User: The target is a peptidase S24/S26A/S26B/S26C domain-containing protein from Pseudomonadota.

Target sequence: MSGGGCSELEPYALQVKGDSMSPEFWDGCIIIIDPGAQAVNGAYVVIDYDGDTIFRQFIVEGERRYLKALNEEYPVTELTGSFNVRGIVVQRAGRRRSQHKHCV

Starting nanobody, numbered sequentially: QVQLQESGGGLVQPGGSLRLSCAASGSTSSIDAMGWYRQDPGKGRELVALIDTAGNLYYAGSVKGRFTISRDNAKNTVYLEMSSLKPEDTAVYYCNAVRFGPRFSPTRFWGQGTQVTVSS

This is the structural model for those sequences.
């Protein structure tokens, strides 16, 4: 059994924590991450920076890079030191539609 | 420690249907999501479908509308109903279970795989 490592190039699921990417990515929703993709301007990333791992939008302006939350209550952070993009979000998992039919 | 056992693979003609099953045993209360990957020879694995304990669903674009994932919580078993099968669905299908960890550090568990072959 694998000891918590990720497959190097295959997409995988993570769970969003907190409301920084609300409302599009609500607390507890599932996001699908492509660890092999290169982050480009506007991509949604899971990223290691400044001793933390967070979920933000990656913004490139010339030579400068920023992390922006979709929730405007959160400050924009400039990336001025080392960072590691774990991967980009390729999709958010949807709500279960078949469960709604059982309630009808 | 989680063990996964797949069943239901086989040979089917294009347009046909199959149902895959995956039963989880061991420390199953720690499983946050279960799903299916598939792998063609010589290629990387593709995440096909996933369902979490809250009922959130994911499907790869190539299977959306044709495959349905479901979970029987009492049996810790997930199913993949595959319909309108195409030759490009031919692959080894692996059951996967995920425990989401702190700081985006998931632990993943894998079954041994079951072959699905779609051929005339």
């Amino acid at each position: 059994m694998s000891g918590g490592g990720c497959s190097e190039l295959e997409p995988y699921a993570l769970q969003v924590k907190g409301d920084s990417m609300s409302p599009e990515f609500w607390d507890g929703c599932i996001i699908i991450i492509d660890p092999g993709a290169q982050a480009v301007n506007g991509a949604y990333v899971v990223i290691d920076y400044d001793g933390d791992t967070i979920f933000r939008q990656f913004i490139v302006e010339g030579e400068r890079r920023y992390l922006k939350a979709l929730n405007e209550e959160y400050p924009v952070t400039e990336l001025t030191g080392s960072f590691n993009v774990r991967g980009i979000v390729v999709q958010r998992a949807g709500r279960r539609r078949s469960q709604h039919k059982h309630c009808v | 420690q989680v063990q996964l056992q797949e069943s239901g693979g086989g040979l089917v003609q294009p347009g046909g249907s199959l149902r895959l099953s995956c039963a989880a045993s061991g420390s199953t209360s720690s499983i946050d999501a279960m799903g299916w990957y598939r792998q063609d020879p010589g290629k990387g694995r593709e995440l096909v479908a996933l369902i979490d304990t809250a009922g959130n669903l994911y499907y790869a674009g190539s299977v959306k509308g044709r495959f349905t994932i479901s979970r029987d919580n009492a049996k810790n078993t997930v199913y993949l109903e595959m319909s309108s099968l195409k030759p490009e669905d031919t692959a080894v299908y692996y059951c996967n279970a995920v425990r989401f960890g702190p700081r985006f550090s998931p632990t993943r568990f894998w079954g041994q795989g079951t072959q699905v072959t779609v051929s005339s």

Model: All structures and changes in binding here are predictions, not measurements.

User: What comes of changing the nanobody's tyrosine 59 to histidine and arginine 103 to serine?

Model: Both are predicted to be tolerated, with no clear gain, so the starting design remains the running best. In CDR2, His59 only grazes the target's Gln91, as tyrosine does. In CDR3, Ser103 gives up a backbone hydrogen bond to the target's Arg86, which seems dispensable.

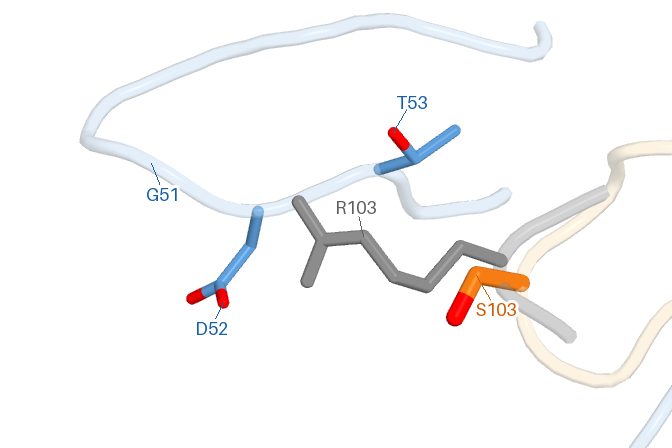
Arginine 103 to serine near the target's Gly51, Asp52 and Thr53, with the old side chain gray, the new orange and target residues blue. Here and below, any dashes link polar atoms that lie close in one sampled model; the text goes by what most predictions agree on, which may be fewer bonds.

User: And phenylalanine 104 to aspartate?

Model: That is predicted to be severely damaging and is dropped. CDR3's Phe104 rests against the target's Leu14, Val46, Thr53, Ile54 and Phe55, whereas the variant has no reliable pose. Putting a charge on this largely hydrophobic patch is probably costly.

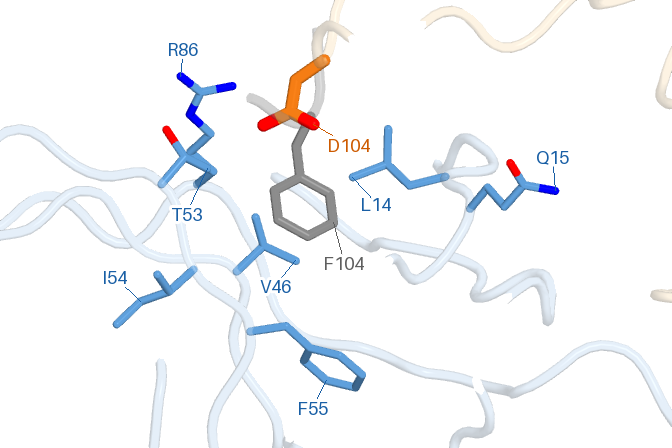
Phenylalanine 104 to aspartate, with the target's Leu14, Val46 and Phe55.

User: What about leucine 50 to serine with tyrosine 58 to valine?

Model: The pair ranks far lower and is discarded. In CDR2, Leu50 brushes the target's Ala13 and Ile30, while Tyr58 lies against Ile32, Gln91 and Ala93. The variant cannot be placed confidently, perhaps because smaller side chains leave this surface uncovered.

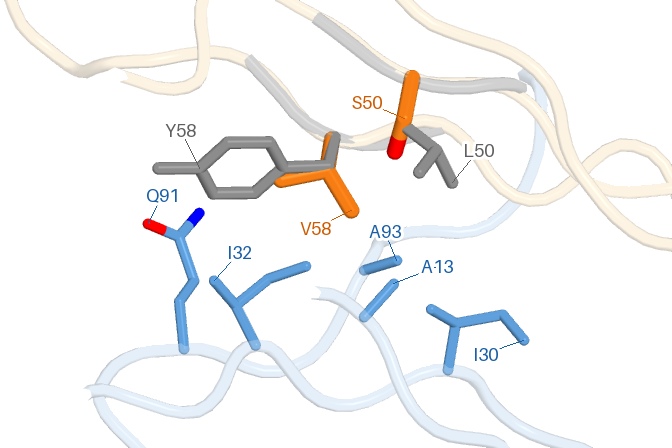
Tyrosine 58 to valine and leucine 50 to serine, overlaid on the earlier pose by the target's Ile30, Ile32 and Gln91.

User: Suppose phenylalanine 104 to aspartate comes with proline 106 to valine?

Model: This underperforms badly in silico and is not kept. Pro106 normally contacts the target's Tyr12 and Leu14, but no dependable pose emerges. Aspartate alone does the same, so we learn little about valine.

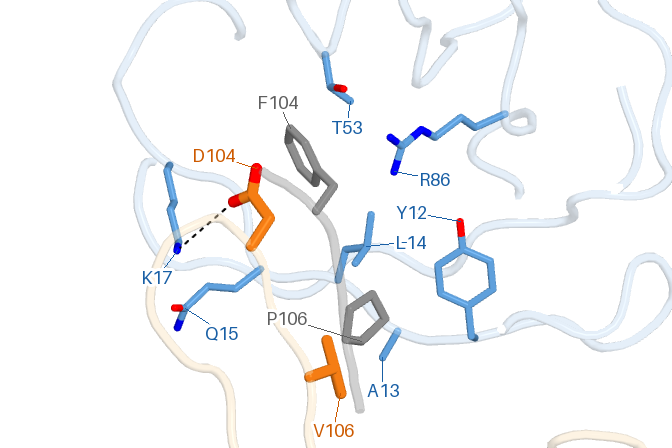
Phenylalanine 104 to aspartate and proline 106 to valine, near the target's Tyr12 and Leu14.

User: How does proline 106 to arginine do alone?

Model: It is predicted to improve binding and becomes the running best. Arg106 keeps proline's packing on the target's Tyr12 and Leu14, while the nanobody's Phe104 loses a backbone hydrogen bond to the target's Arg86. These contacts leave the gain unexplained.

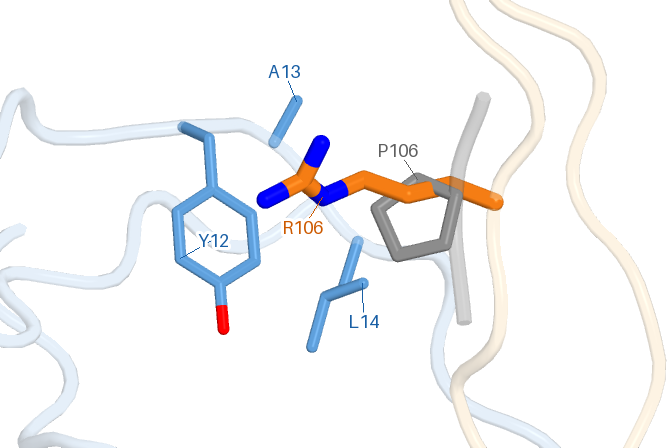
Proline 106 to arginine, beside the target's Tyr12 and Leu14.

User: Next, threonine 53 to isoleucine and arginine 108 to tyrosine?

Model: The variant is a poorer predicted binder and is set aside. Nanobody position 53 makes no lasting contact either way. Tyr108 trades a salt bridge with the target's Glu10 for glancing contact with Tyr12 and Ala13. The nanobody also shifts, and its framework Tyr37 stops packing against Glu10, which may contribute.

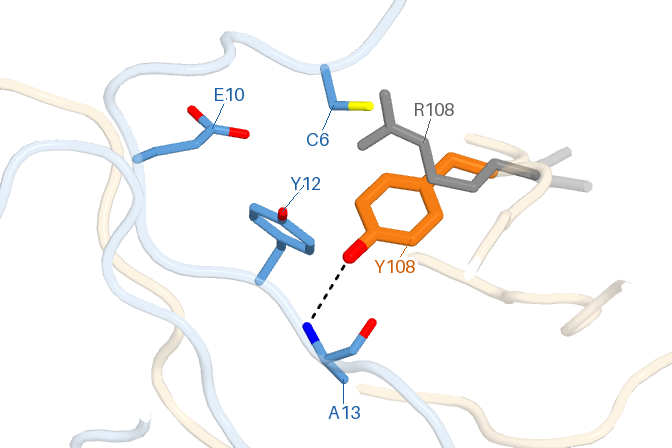
Arginine 108 to tyrosine, with the target's Glu10, Tyr12 and Ala13.

User: What happens with aspartate 52 to tyrosine and arginine 103 to asparagine?

Model: They are predicted to impair binding severely, so neither stays. In the running best, the nanobody's Asp52 sits against the target's Ile30, and Arg103 forms a salt bridge with the target's own Asp52. The variant has no trustworthy pose. Since position 103 accepts serine, crowding by tyrosine seems the likelier cause.

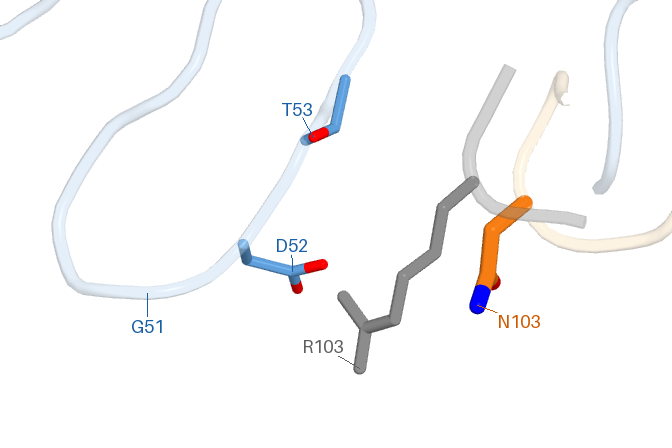
Arginine 103 to asparagine, overlaid on the earlier pose near the target's Asp52 and Thr53.

User: And asparagine 56 to serine, leucine 57 to threonine and tyrosine 58 to arginine?

Model: These CDR2 substitutions rank much lower and are dropped. Beforehand, Asn56 skims the target's Ala93 to Arg95, Leu57 hydrogen-bonds to Gly94 backbone to backbone, and Tyr58 covers Ile32 and Gln91. Afterwards, the pose is uncertain. Losing the aromatic ring may matter, as in round three, though neither round isolates it.

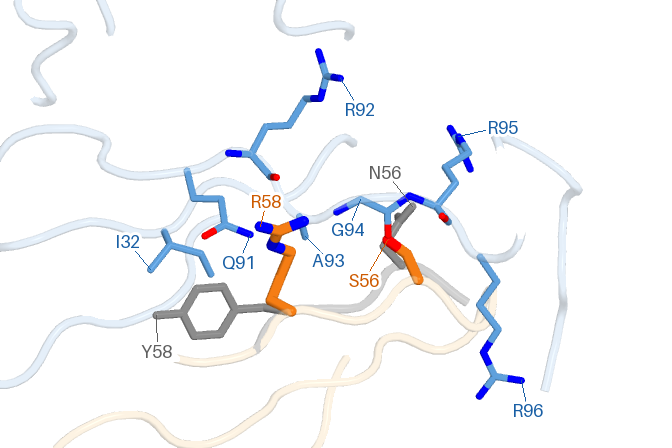
Tyrosine 58 to arginine and asparagine 56 to serine, overlaid on the earlier pose by the target's Ile32, Gln91 and Gly94.

User: How about phenylalanine 104 to leucine with arginine 108 to glutamine?

Model: This outperforms the running best in silico and replaces it. In a shifted pose, Leu104 leaves the target's Leu14 but holds Val46, Thr53, Ile54 and Phe55, so the patch apparently needs no aromatic ring. Gln108 only brushes the target's Glu8, suggesting the Glu10 salt bridge is expendable. Neither change obviously explains the gain.

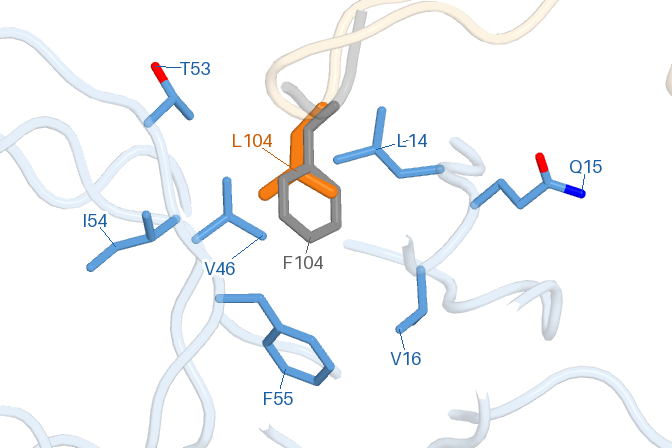
Phenylalanine 104 to leucine, among the target's Val46, Thr53, Ile54 and Phe55.

User: Then leucine 57 to methionine and arginine 106 to leucine?

Model: The pair ranks lower and is not retained. Met57 preserves the backbone bond to the target's Gly94 but loses packing on Arg96, although the nanobody's Asn56 gains contact with Arg95. Leu106 still meets the target's Tyr12 and Leu14 but cannot make the salt bridge Arg106 now has with Glu8. Either loss could matter.

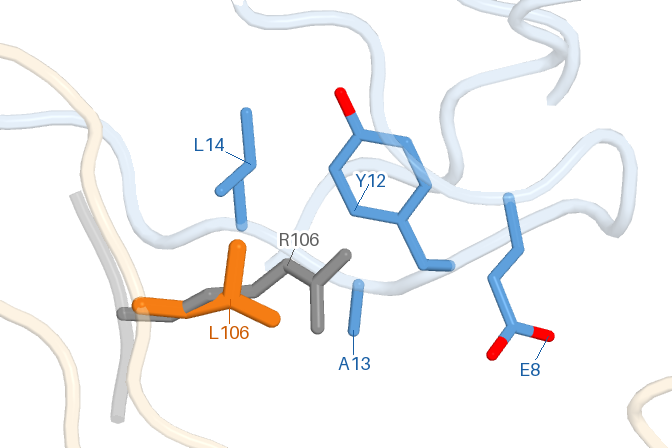
Arginine 106 to leucine, near the target's Glu8, Tyr12 and Leu14.

User: What of glycine 101 to lysine and arginine 103 to aspartate?

Model: The variant ranks about level, leaving the running best unchanged. Gly101 grazes the target's Lys17, while Lys101 finds no stable partner. Asp103 merely skims the target's Thr53, losing arginine's salt bridge to Asp52 and hydrogen bond to the Gly51 backbone. Even charge reversal seems acceptable here.

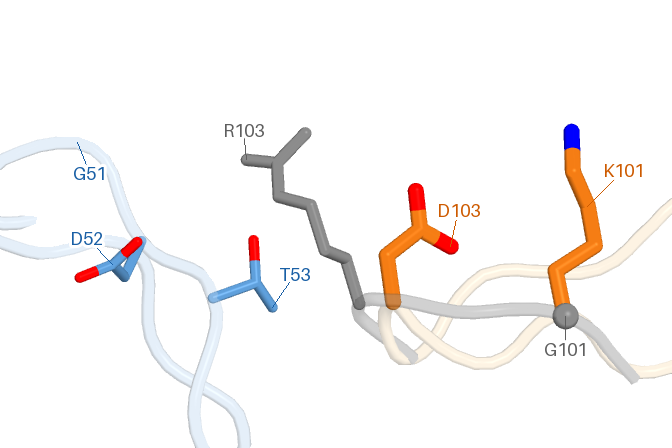
Arginine 103 to aspartate and glycine 101 to lysine, by the target's Gly51, Asp52 and Thr53.

User: And phenylalanine 100 to histidine, leucine 104 to tryptophan and arginine 106 to glycine?

Model: Together they are predicted to be highly damaging and are discarded. Phe100 normally lies across the target's Ala13, Leu14, Gln15 and Ile30, and the variant has no credible pose. Three CDR3 contact points change at once, so added polarity, extra bulk or a missing side chain could each be responsible.

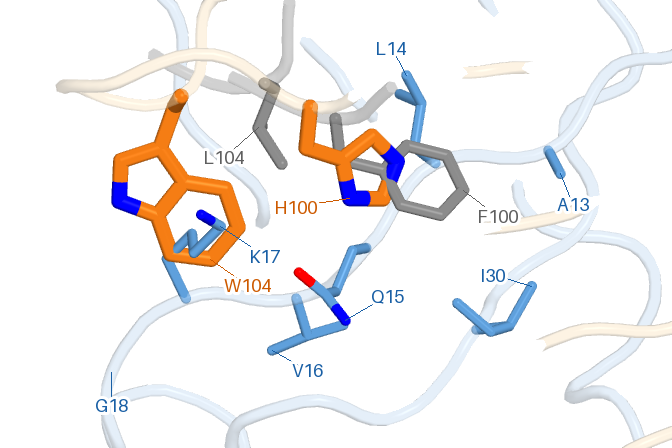
Leucine 104 to tryptophan and phenylalanine 100 to histidine, overlaid on the earlier pose near the target's Leu14, Gln15 and Ile30.

User: What do alanine 54 to arginine and asparagine 56 to tyrosine do?

Model: They are predicted to be advantageous and join the running best. Ala54 has no lasting contact, but Arg54 hydrogen-bonds to the target's Gly28 backbone and, through its own backbone, to Arg95. Where asparagine only skims, Tyr56 settles against the target's Trp26, Ala93, Gly94 and Arg95. The larger side chains plausibly extend CDR2's reach.

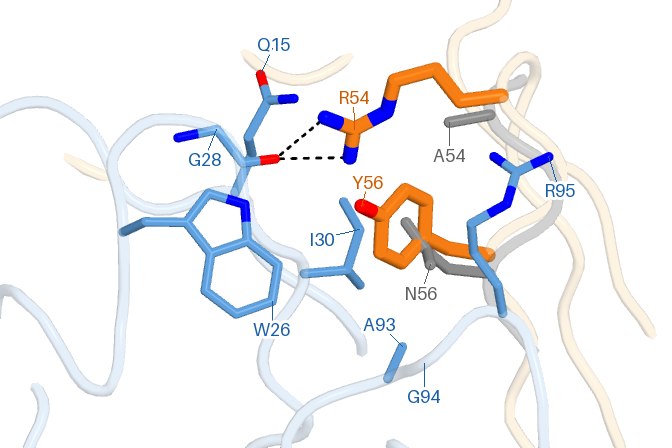
Asparagine 56 to tyrosine and alanine 54 to arginine, with the target's Trp26, Gly28 and Arg95.

User: How do phenylalanine 100 to valine and leucine 104 to methionine fare?

Model: They make a much poorer predicted binder and are dropped. With no convincing pose, neither the contacts around the target's Leu14 nor those around Ile54 can be traced. Both replacements are hydrophobic, so size and shape probably matter too.

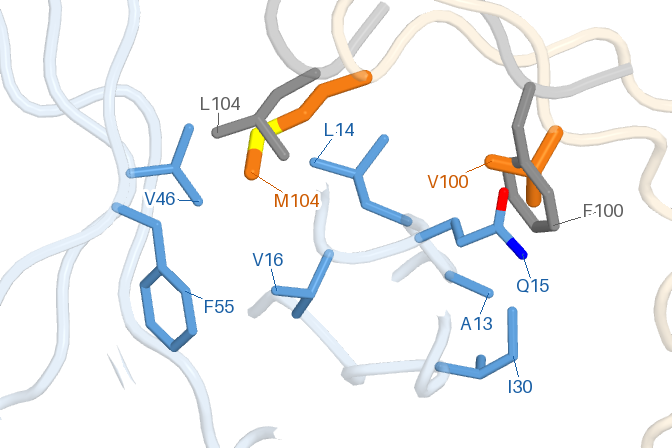
Leucine 104 to methionine and phenylalanine 100 to valine, near the target's Leu14, Ile30 and Phe55.

User: What about alanine 33 to isoleucine, leucine 57 to glutamate and arginine 103 to lysine?

Model: The combination ranks higher and becomes the running best. In CDR1, Ile33 reaches the target's Ala13 and Ile30, which alanine does not. Glu57 keeps the Gly94 backbone bond and loses one to the target's His100, but packs and forms a salt bridge with Arg96. Lys103, like arginine here, makes only light contact.

Elsewhere, the nanobody's Leu50 gains packing on Ala13 and Ile32, and its Ile69 backbone bonds to Arg96, while Leu47, Leu104 and Arg106 lose the target's Ile32, Phe55 and Leu14, respectively. Better hydrophobic filling and charge pairing may both help.

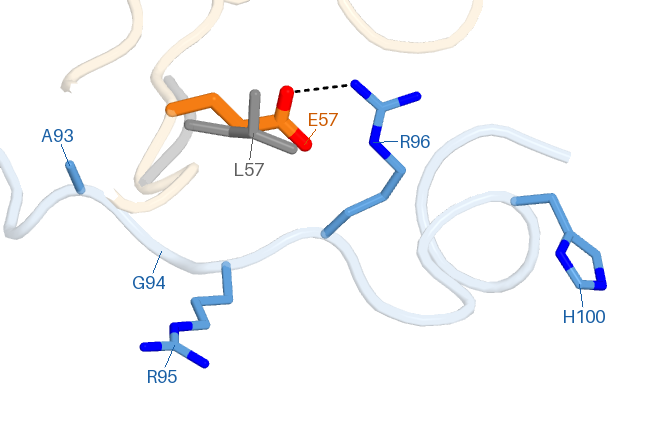
Leucine 57 to glutamate, beside the target's Gly94, Arg96 and His100.

User: And arginine 54 to glutamine with phenylalanine 100 to valine?

Model: This underperforms heavily in silico and is not kept. Gln54 loses the bond to the target's Gly28 and just brushes Arg95. Val100 retains Gln15 but loses Ala13, Leu14 and Ile30, probably being too short. The pose moves and the nanobody's Leu50 leaves Ala13. A salt bridge from Lys103 to the target's Asp52 and renewed Arg106 packing on Leu14 apparently cannot compensate.

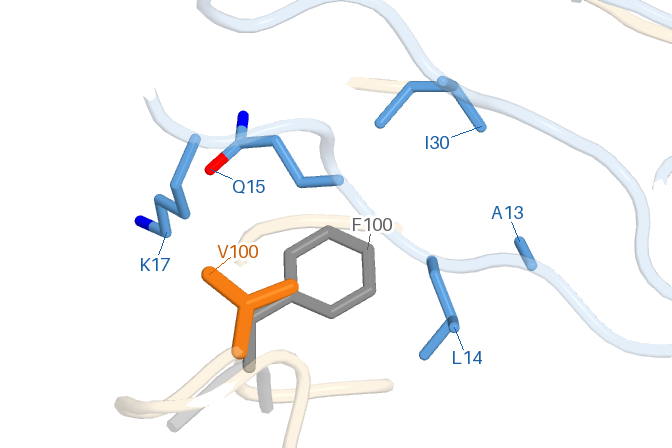
Phenylalanine 100 to valine, with the target's Ala13, Leu14, Gln15 and Ile30.

User: What follows from glutamate 57 to leucine and arginine 106 to methionine?

Model: Predicted binding is greatly impaired, so the running best stands. Leu57 keeps the backbone bond to the target's Gly94 and the packing on Arg96, but not the salt bridge. Met106 adds the target's Leu14 to its Tyr12 contact, while the nanobody's Ile33 and Leu50 both lose Ala13. Removing either charge could contribute.

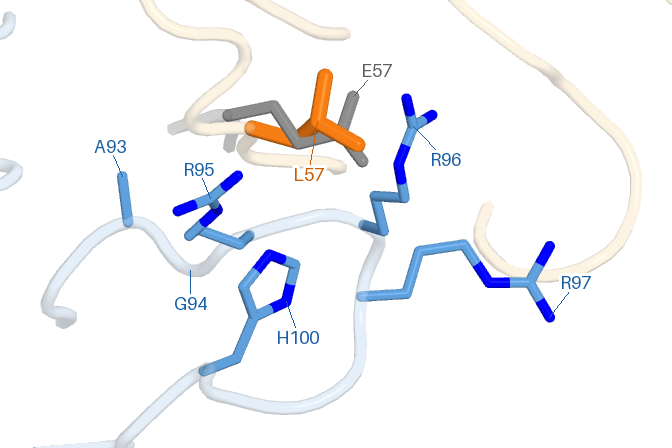
Glutamate 57 to leucine, near the target's Gly94 and Arg96.

User: Which design is best overall, and what does this target want?

Model: The design from round fifteen ranks far higher than the start, with a confidently predicted interface. It carries Ile33, Arg54, Tyr56, Glu57, Lys103, Leu104, Arg106 and Gln108.

Final sequence: QVQLQESGGGLVQPGGSLRLSCAASGSTSSIDIMGWYRQDPGKGRELVALIDTRGYEYYAGSVKGRFTISRDNAKNTVYLEMSSLKPEDTAVYYCNAVRFGPKLSRTQFWGQGTQVTVSS

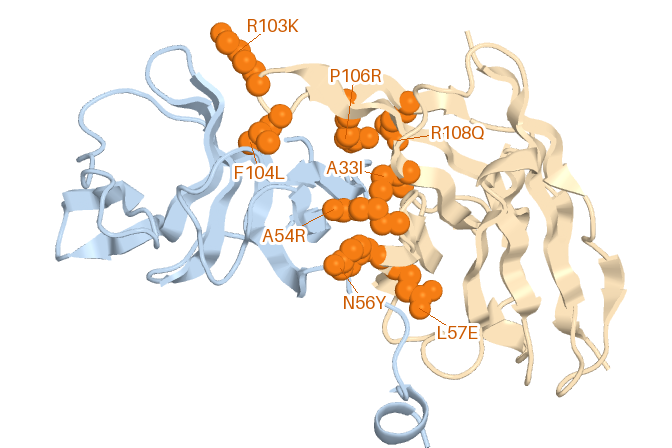
The final complex, with the target pale blue, the nanobody pale orange and substituted side chains as orange spheres.

The predictions favor hydrophobic cover of the target's Ala13, Leu14, Ile30 and Ile32, supplied by the nanobody's Ile33, Leu50, Tyr58 and Phe100, with Leu104 against Thr53 and Ile54. Around this, they favor aromatic Tyr56 by the target's Trp26, acidic Glu57 facing Arg96, Arg54 reaching Gly28 and Arg106 on Tyr12. The nanobody's Asp52 stays against Ile30, and its framework Tyr37 against Glu10 and Pro11. Position 103 appears permissive.

The clearest thing to avoid is aspartate at 104. Replacing Tyr58, Phe100 or Arg106, or enlarging the nanobody's Asp52, also looks unfavorable, though that evidence comes only from combined substitutions.